# Reading a nanobody interface on a methylase

The surface this nanobody covers on its target, a methylase, centres on a loop running into a helix, with neighbouring helices at the rim. It mixes exposed backbone, charged side chains and small nonpolar patches.

Target sequence: MPRAGNCVLYEFGILMSNVHNAWMRVVAGRLETRYQYSNTVVYNNFPWCDPTVEQKAKIEQSAQSILDARKKFSDSSLAGLYDESFMPADLRKAHRENDTAVMQAYGFNIKMTESECVAELFKLYETLSKGE

Starting nanobody: DVQLVESGGGLVQAGGSLRLSCAASGFNFSYSAMYWGRQAPGKGREWVSDISNPGIATYYASSVKGRFTISRDNAKNTLYLQMNNLKPEDTALYYCVKRLSYFSDDDWVWGQGTQVTVSS

Predicted structure:
């Protein structure tokens, strides 16, 4: 009935997205300004979305596109590829497409700011942590 | 406990319309993608339609596209399927369906189903 998917690619797409990075920046920053907490707390509390089968497949495809774009530049280190001055256009495009797919799976307006995305993620976090 | 309770089935003549409802409880309905599936007599289960959590993205099997409309009311924790221009081929037990695990395509909850019978 629903199509089989690739959960490893799906997870990669979510973790590489602007949505996950926004969560990481805010949660890690809050931990650093108050008291030291491990990055495990940040990773374990990230609120995952519940996509449709089609949305999950789209994220798997965009995740694969990121990997494919990285392979085009195999002579560069990952740090070099993600340097803002050097980042290849193909890799940047693959990330934008993945970001769009992930935001759509969360039900976020593509025009949301980072602050708006984090606010929605905290609402989801509260719901999941309380079992509703 | 996830509960999915379908209603609105019945006997209808070809060309007619029915609206199915699914009352959902035991999970955060507003954050869940939701699905309709069906099983015709002597056949396997097939998906019919799905809808994203805000209700913006919808998908339909080719056999029902243009005739069926999936919708949801997150305030009422209710999923709907509007079925228009019904055909005898649409005769089936219709199920409300939810994925249980974000990381598995094998963990699904199906309701008890509501029978739709379309006479020629």
């Amino acid at each position: 009935m629903p199509r089989a998917g690739n959960c490893v690619l799906y997870e990669f797409g979510i973790l590489m997205s602007n949505v996950h990075n926004a969560w990481m920046r805010v949660v890690a920053g809050r931990l650093e300004t108050r008291y030291q907490y491990s990055n495990t707390v940040v990773y374990n509390n990230f609120p995952w979305c519940d996509p449709t089968v089609e949305q999950k497949a789209k994220i798997e495809q965009s995740a694969q596109s990121i990997l494919d774009a990285r392979k085009k530049f195999s002579d560069s280190s990952l740090a070099g590829l993600y340097d803002e001055s050097f980042m290849p256009a193909d890799l940047r495009k693959a990330h934008r497409e993945n970001d769009t797919a992930v935001m759509q799976a969360y039900g976020f307006n593509i025009k949301m700011t980072e602050s708006e995305c984090v606010a929605e993620l905290f609402k989801l976090y509260e719901t999941l942590s309380k079992g509703e | 406990d996830v509960q999915l309770v379908e209603s609105g089935g019945g006997l209808v003549q070809a060309g007619g319309s029915l609206r199915l409802s699914c009352a959902a409880s035991g999970f955060n309905f507003s954050y869940s993608a939701m699905y309709w599936g069906r099983q015709a007599p002597g056949k396997g289960r097939e998906w019919v339609s799905d809808i994203s959590n805000p209700g913006i993205a919808t998908y339909y099997a080719s056999s029902v596209k243009g005739r069926f409309t999936i919708s949801r009311d997150n305030a009422k924790n209710t999923l709907y399927l509007q079925m228009n221009n019904l055909k005898p081929e649409d005769t089936a037990l219709y199920y409300c369906v939810k994925r249980l695990s974000y990381f598995s395509d094998d963990d699904w909850v199906w309701g008890q189903g509501t029978q739709v019978t379309v006479s020629s």

All structures and binding changes here come from computer prediction, not laboratory measurement. Numbering is sequential along each chain, with no antibody scheme. Each round mutates the template, the best design so far.

## Round 1: tyrosine 59 to arginine

Binder Tyr59, in CDR2, rests against target Glu54. Would a positive arginine suit that acid better? Predicted affinity is lower, and no reliable pose emerges. The ring's packing may matter more than an opposite charge.

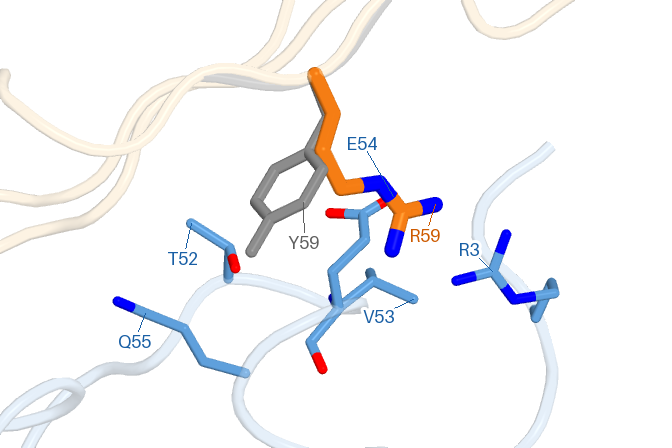
Tyrosine 59 to arginine, overlaid on the template's pose near target Glu54, with the old side chain gray, the new orange and target residues blue. Here and below, any dashes link polar atoms that lie close in one sampled model; the text follows the consensus of the predictions, so the two can differ.

## Round 2: tryptophan 108 to phenylalanine

In CDR3, Trp108 lies against target Pro2 and Val53. Can phenylalanine do the same job? The modelled interaction gets weaker, and the binder's placement is uncertain. A smaller ring probably covers this nonpolar patch less well.

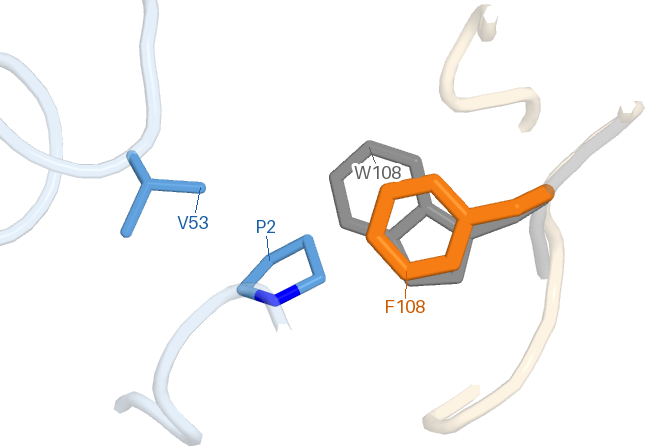
Tryptophan 108 to phenylalanine, overlaid on the template's pose beside target Pro2 and Val53.

## Round 3: phenylalanine 27 to histidine

Phe27 in CDR1 makes no consistent target contact. Does histidine there matter? It is predicted to diminish binding, leaving no dependable pose. Contacts do not explain this; phenylalanine may support the loop from within.

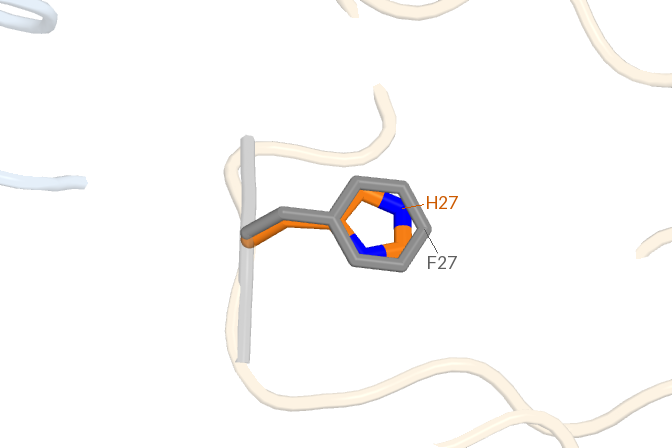
Phenylalanine 27 to histidine, overlaid on the template's pose, with no target residue near enough to draw.

## Round 4: tyrosine 59 to proline

What if proline replaces binder Tyr59 against target Glu54? Predicted affinity is lower, with no settled arrangement. Proline removes the aromatic face and constrains the backbone, and either could be responsible.

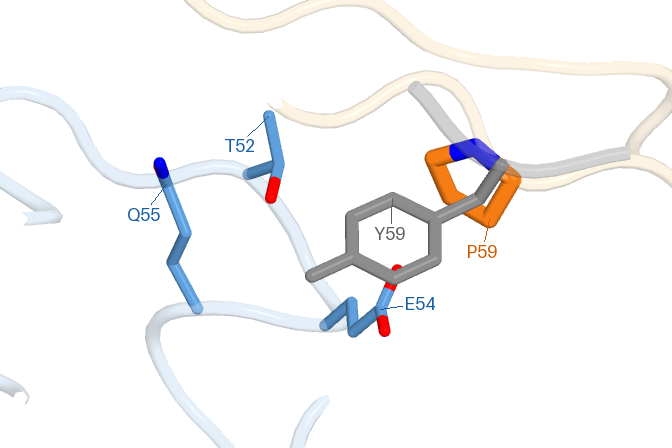
Tyrosine 59 to proline near target Thr52, Glu54 and Gln55.

## Round 5: alanine 33 to histidine, aspartate 50 to arginine, asparagine 53 to valine

Binder Ala33 touches target Thr52 and hydrogen-bonds through its backbone to target Asp50. The binder's own Asp50 meets target Thr52 near the like-charged Glu54, while binder Asn53 grazes target Ala105 through Gly107. How do histidine, arginine and valine fare together?

The modelled interaction gets weaker, and the pose is unresolved. Crowding around target Thr52 is plausible, but no mutation is isolated.

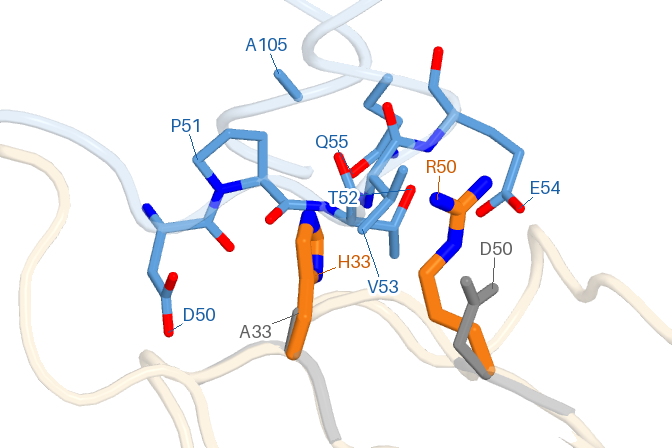
Alanine 33 to histidine and aspartate 50 to arginine, overlaid on the template's pose along target Asp50 through Gln55.

## Round 6: tyrosine 59 to leucine

Could nonpolar leucine take over binder Tyr59's contact with target Glu54? The mutation is predicted to diminish binding, and yields no trustworthy pose. Hydrophobicity alone apparently cannot replace the flat ring and its hydroxyl.

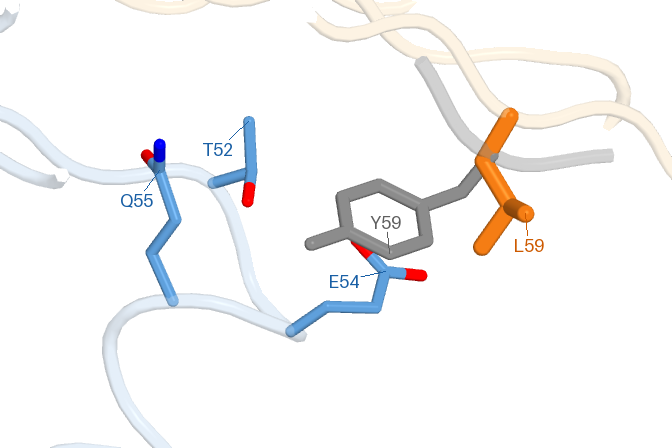
Tyrosine 59 to leucine near target Thr52, Glu54 and Gln55.

## Round 7: serine 52 to tyrosine

Ser52 in CDR2 only brushes target Thr52 and Gln55. Is there room for tyrosine? Predicted affinity is lower, without a clear placement. Light contact need not mean spare space, and the ring may be too large.

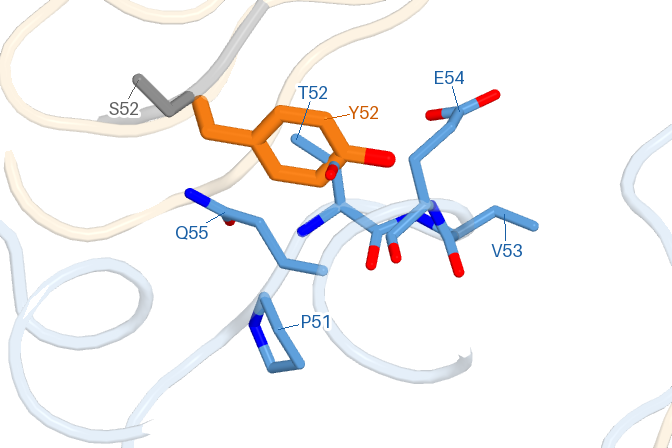
Serine 52 to tyrosine, overlaid on the template's pose beside target Pro51 through Gln55.

## Round 8: asparagine 28 to proline

Asn28 in CDR1 leans on Thr127 in a target helix. What does proline do here? It is predicted to boost binding, and joins the template. Pro28 keeps that contact, while binder Asn53 gains a hydrogen bond to target Tyr106's backbone. Proline may hold CDR1 in a suitable shape.

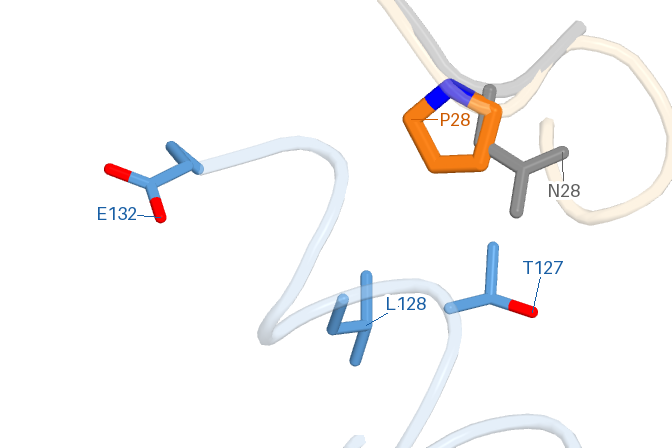
Asparagine 28 to proline beside target Thr127, Leu128 and Glu132.

## Round 9: aspartate 50 to phenylalanine

Binder Asp50 touches target Thr52, close to the negative Glu54. What happens when neutral phenylalanine replaces it? The modelled interaction gets much weaker, and no reliable pose remains. The added bulk probably outweighs any relief from repulsion.

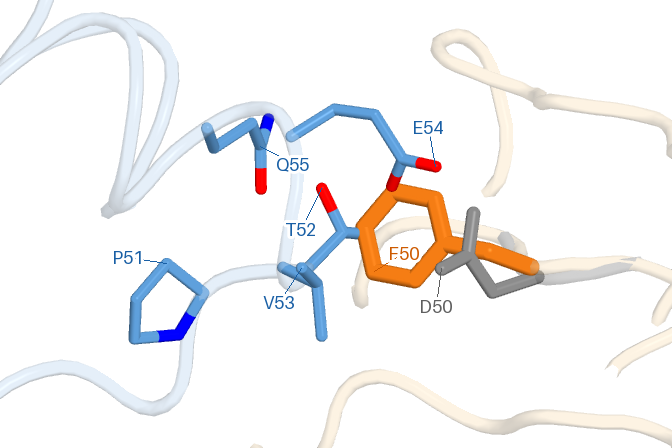
Aspartate 50 to phenylalanine, overlaid on the template's pose near target Thr52 and Glu54.

## Round 10: asparagine 53 to leucine, alanine 57 to phenylalanine, tyrosine 102 to proline

In CDR2, Asn53 hydrogen-bonds to target Tyr106's backbone and Ala57 grazes target Gln55. In CDR3, Tyr102 packs against and hydrogen-bonds to target Trp48, while its backbone bonds to target Lys56. What follows from three nonpolar replacements?

Predicted affinity is higher, and all three enter the template. Leu53 rests on target Tyr106, Phe57 on target Gln104, and Pro102 on target Tyr10, keeping the Lys56 bond. Binder Phe103 also reaches Tyr10, binder Ala33 gains a backbone hydrogen bond to target Asp50, and binder Tyr59 loses contact with target Thr52. Broader packing may explain the gain, which belongs to the set.

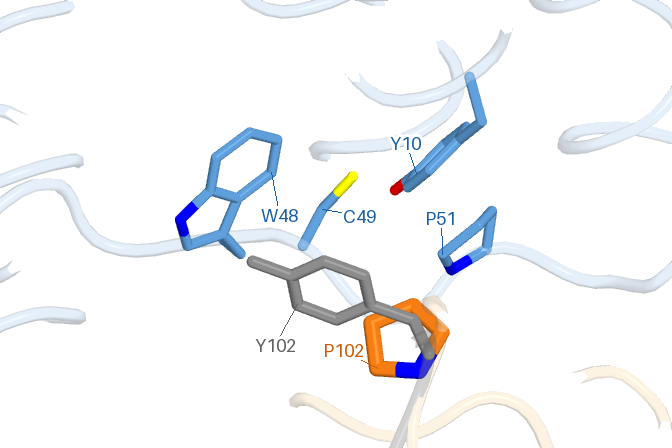
Tyrosine 102 to proline among target Tyr10, Trp48, Cys49 and Pro51.

## Round 11: isoleucine 51 to threonine, arginine 99 to histidine, aspartate 105 to serine

Binder Ile51 skims target Thr52, and binder Arg99 sits near the like-charged target Lys56. Binder Asp105 forms a salt bridge with that lysine, near target Glu60. How do threonine, histidine and serine compare?

Predicted affinity is far lower, with placement uncertain. Losing the salt bridge is a plausible cause, though it is not tested alone.

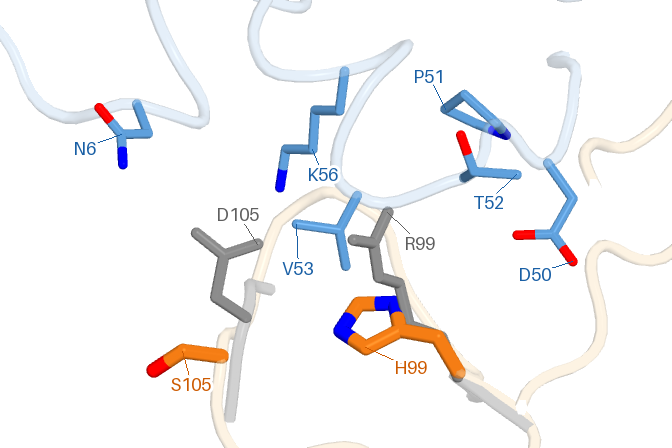
Aspartate 105 to serine and arginine 99 to histidine, overlaid on the template's pose near target Pro51 and Lys56.

## Round 12: leucine 53 to isoleucine, phenylalanine 57 to lysine, serine 104 to glutamate

Binder Leu53 and Phe57 cover target Tyr106 and Gln104, and binder Ser104 brushes target Lys56. Do a differently branched side chain and two new charges suit these sites? The modelled interaction gets far weaker, without a convincing pose. Disrupted CDR2 packing may contribute, but the effects cannot be separated.

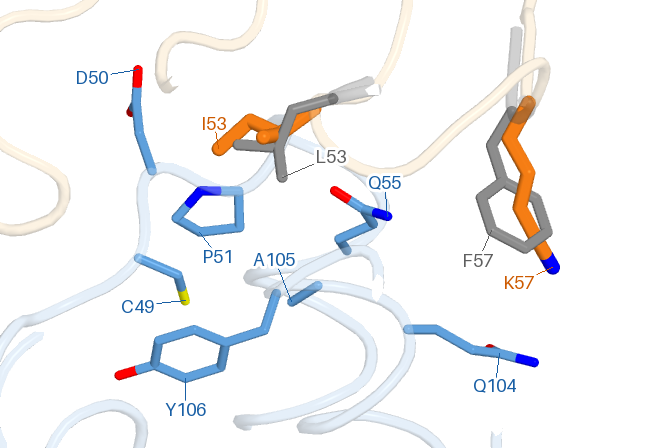
Leucine 53 to isoleucine and phenylalanine 57 to lysine, overlaid on the template's pose near target Gln104 and Tyr106.

## Round 13: tyrosine 59 to glutamine

Binder Tyr59 still lies against target Glu54. Can glutamine, a hydrogen-bond donor, serve instead? It is predicted to diminish binding sharply, and the pose is unresolved. Like arginine, proline and leucine, it lacks the aromatic ring this site seems to favor.

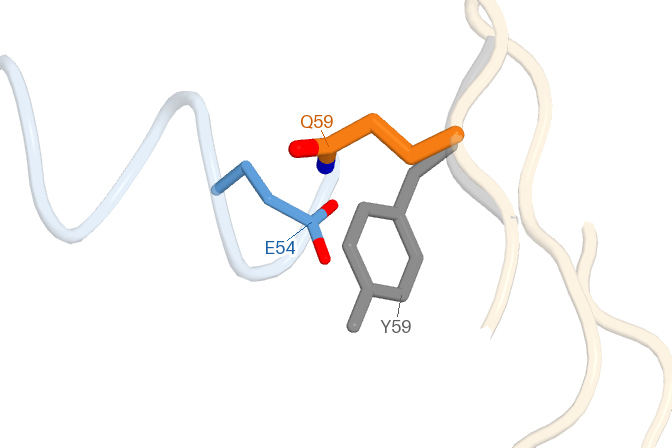
Tyrosine 59 to glutamine, overlaid on the template's pose beside target Glu54.

## Round 14: proline 54 to asparagine

Pro54 in CDR2 hardly reaches target Gly107. Does asparagine make a difference? The modelled interaction gets much stronger, and the template takes the mutation. Asn54 touches Gly107 just as lightly, and one hydrogen bond from binder Ala33's backbone to target Asp50 is lost. Contacts do not explain the gain; perhaps removing proline lets CDR2 relax.

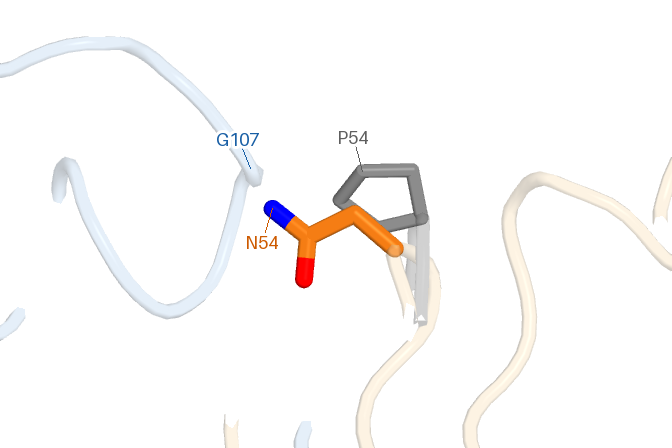
Proline 54 to asparagine beside target Gly107.

## Round 15: glycine 26 to glutamate, tyrosine 31 to phenylalanine, aspartate 50 to tyrosine

Binder Gly26 grazes target Glu132, binder Tyr31 covers target Leu124 and Thr127, and binder Asp50 meets target Thr52. What does changing all three do? Predicted affinity is much lower, with no dependable placement. Bulk at binder position 50 is again a suspect, although the other mutations may contribute.

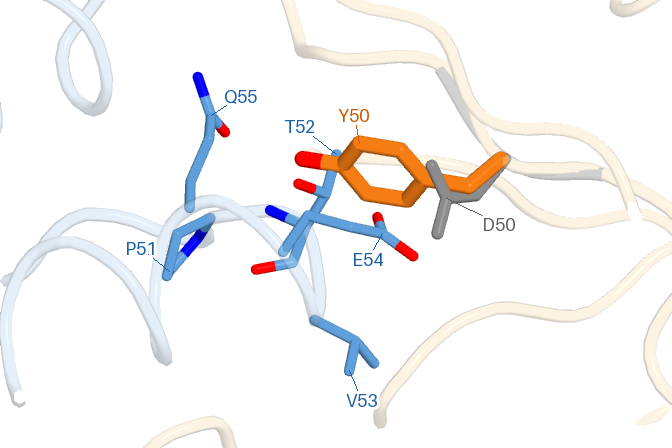
Aspartate 50 to tyrosine, overlaid on the template's pose near target Thr52 and Glu54.

## Round 16: leucine 53 to proline, serine 101 to aspartate, aspartate 107 to glycine

Binder Leu53 rests on target Tyr106, while Ser101 and Asp107 in CDR3 have no regular target partner. How does the interface respond to proline, aspartate and glycine?

Together they are predicted to diminish binding greatly. Pro53 only skims target Asp50, Pro51 and Gln55, the other two still lack steady contacts, and binder Lys98 loses its salt bridge to target Asp50. Lost packing and lost charge pairing may both matter.

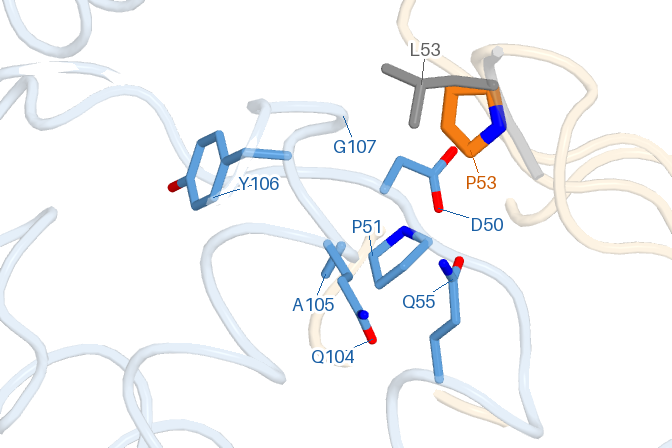
Leucine 53 to proline near target Asp50, Pro51, Gln55 and Tyr106.

## Round 17: serine 32 to glycine, serine 52 to arginine, tryptophan 108 to valine

Binder Ser32 brushes target Asp50, binder Ser52 grazes target Thr52 and Gln55, and binder Trp108 covers target Val53. Can bulk be redistributed among them? The modelled interaction gets far weaker, leaving no clear pose. This fits the earlier costs of enlarging position 52 and shrinking position 108, without isolating either.

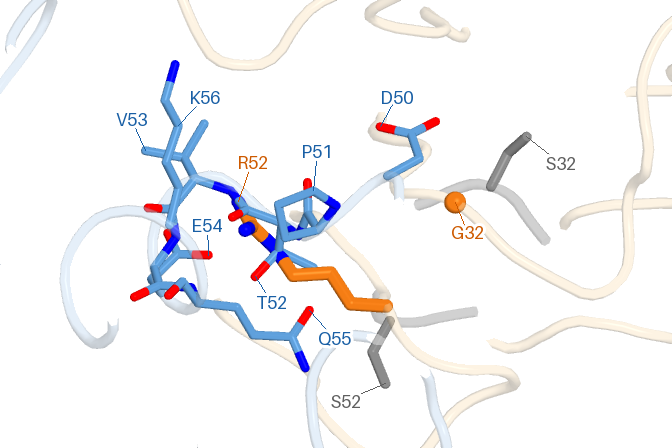
Serine 52 to arginine and serine 32 to glycine, overlaid on the template's pose along target Asp50 through Lys56.

## The resulting design

The best design is the template from round 14, with predicted affinity far higher than the start's. It carries asparagine 28 to proline, asparagine 53 to leucine, proline 54 to asparagine, alanine 57 to phenylalanine and tyrosine 102 to proline.

Final nanobody: DVQLVESGGGLVQAGGSLRLSCAASGFPFSYSAMYWGRQAPGKGREWVSDISLNGIFTYYASSVKGRFTISRDNAKNTLYLQMNNLKPEDTALYYCVKRLSPFSDDDWVWGQGTQVTVSS

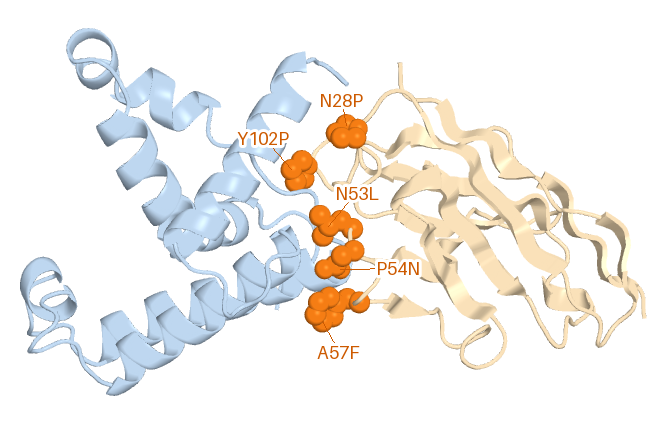
The final complex, with the target pale blue, the binder pale orange and side chains that differ from the start as orange spheres.

## What does this target want from a binder?

At the centre, the predictions favor polar anchors. Binder Ala33 pairs backbone to backbone with target Asp50, and binder Tyr35 and Arg99 hydrogen-bond to the backbone of target Val53 and Pro51. Binder Lys98 and Asp105 form salt bridges with target Asp50 and Lys56.

Around these, the favored design places aromatic rings: Tyr59 on target Glu54, Trp108 on target Val53, Phe103 on target Glu11 and Trp48, and Tyr31 on target Leu124 and Thr127. Single mutations support the first two, along with binder Phe27, Pro28 and Asn54, which may shape the loops. The binder's nonpolar Leu53, Phe57 and Pro102 are favored as a group.

The predictions argue against bulky side chains at binder positions 50 and 52, a smaller one at 108, and giving up the aromatic ring at 59.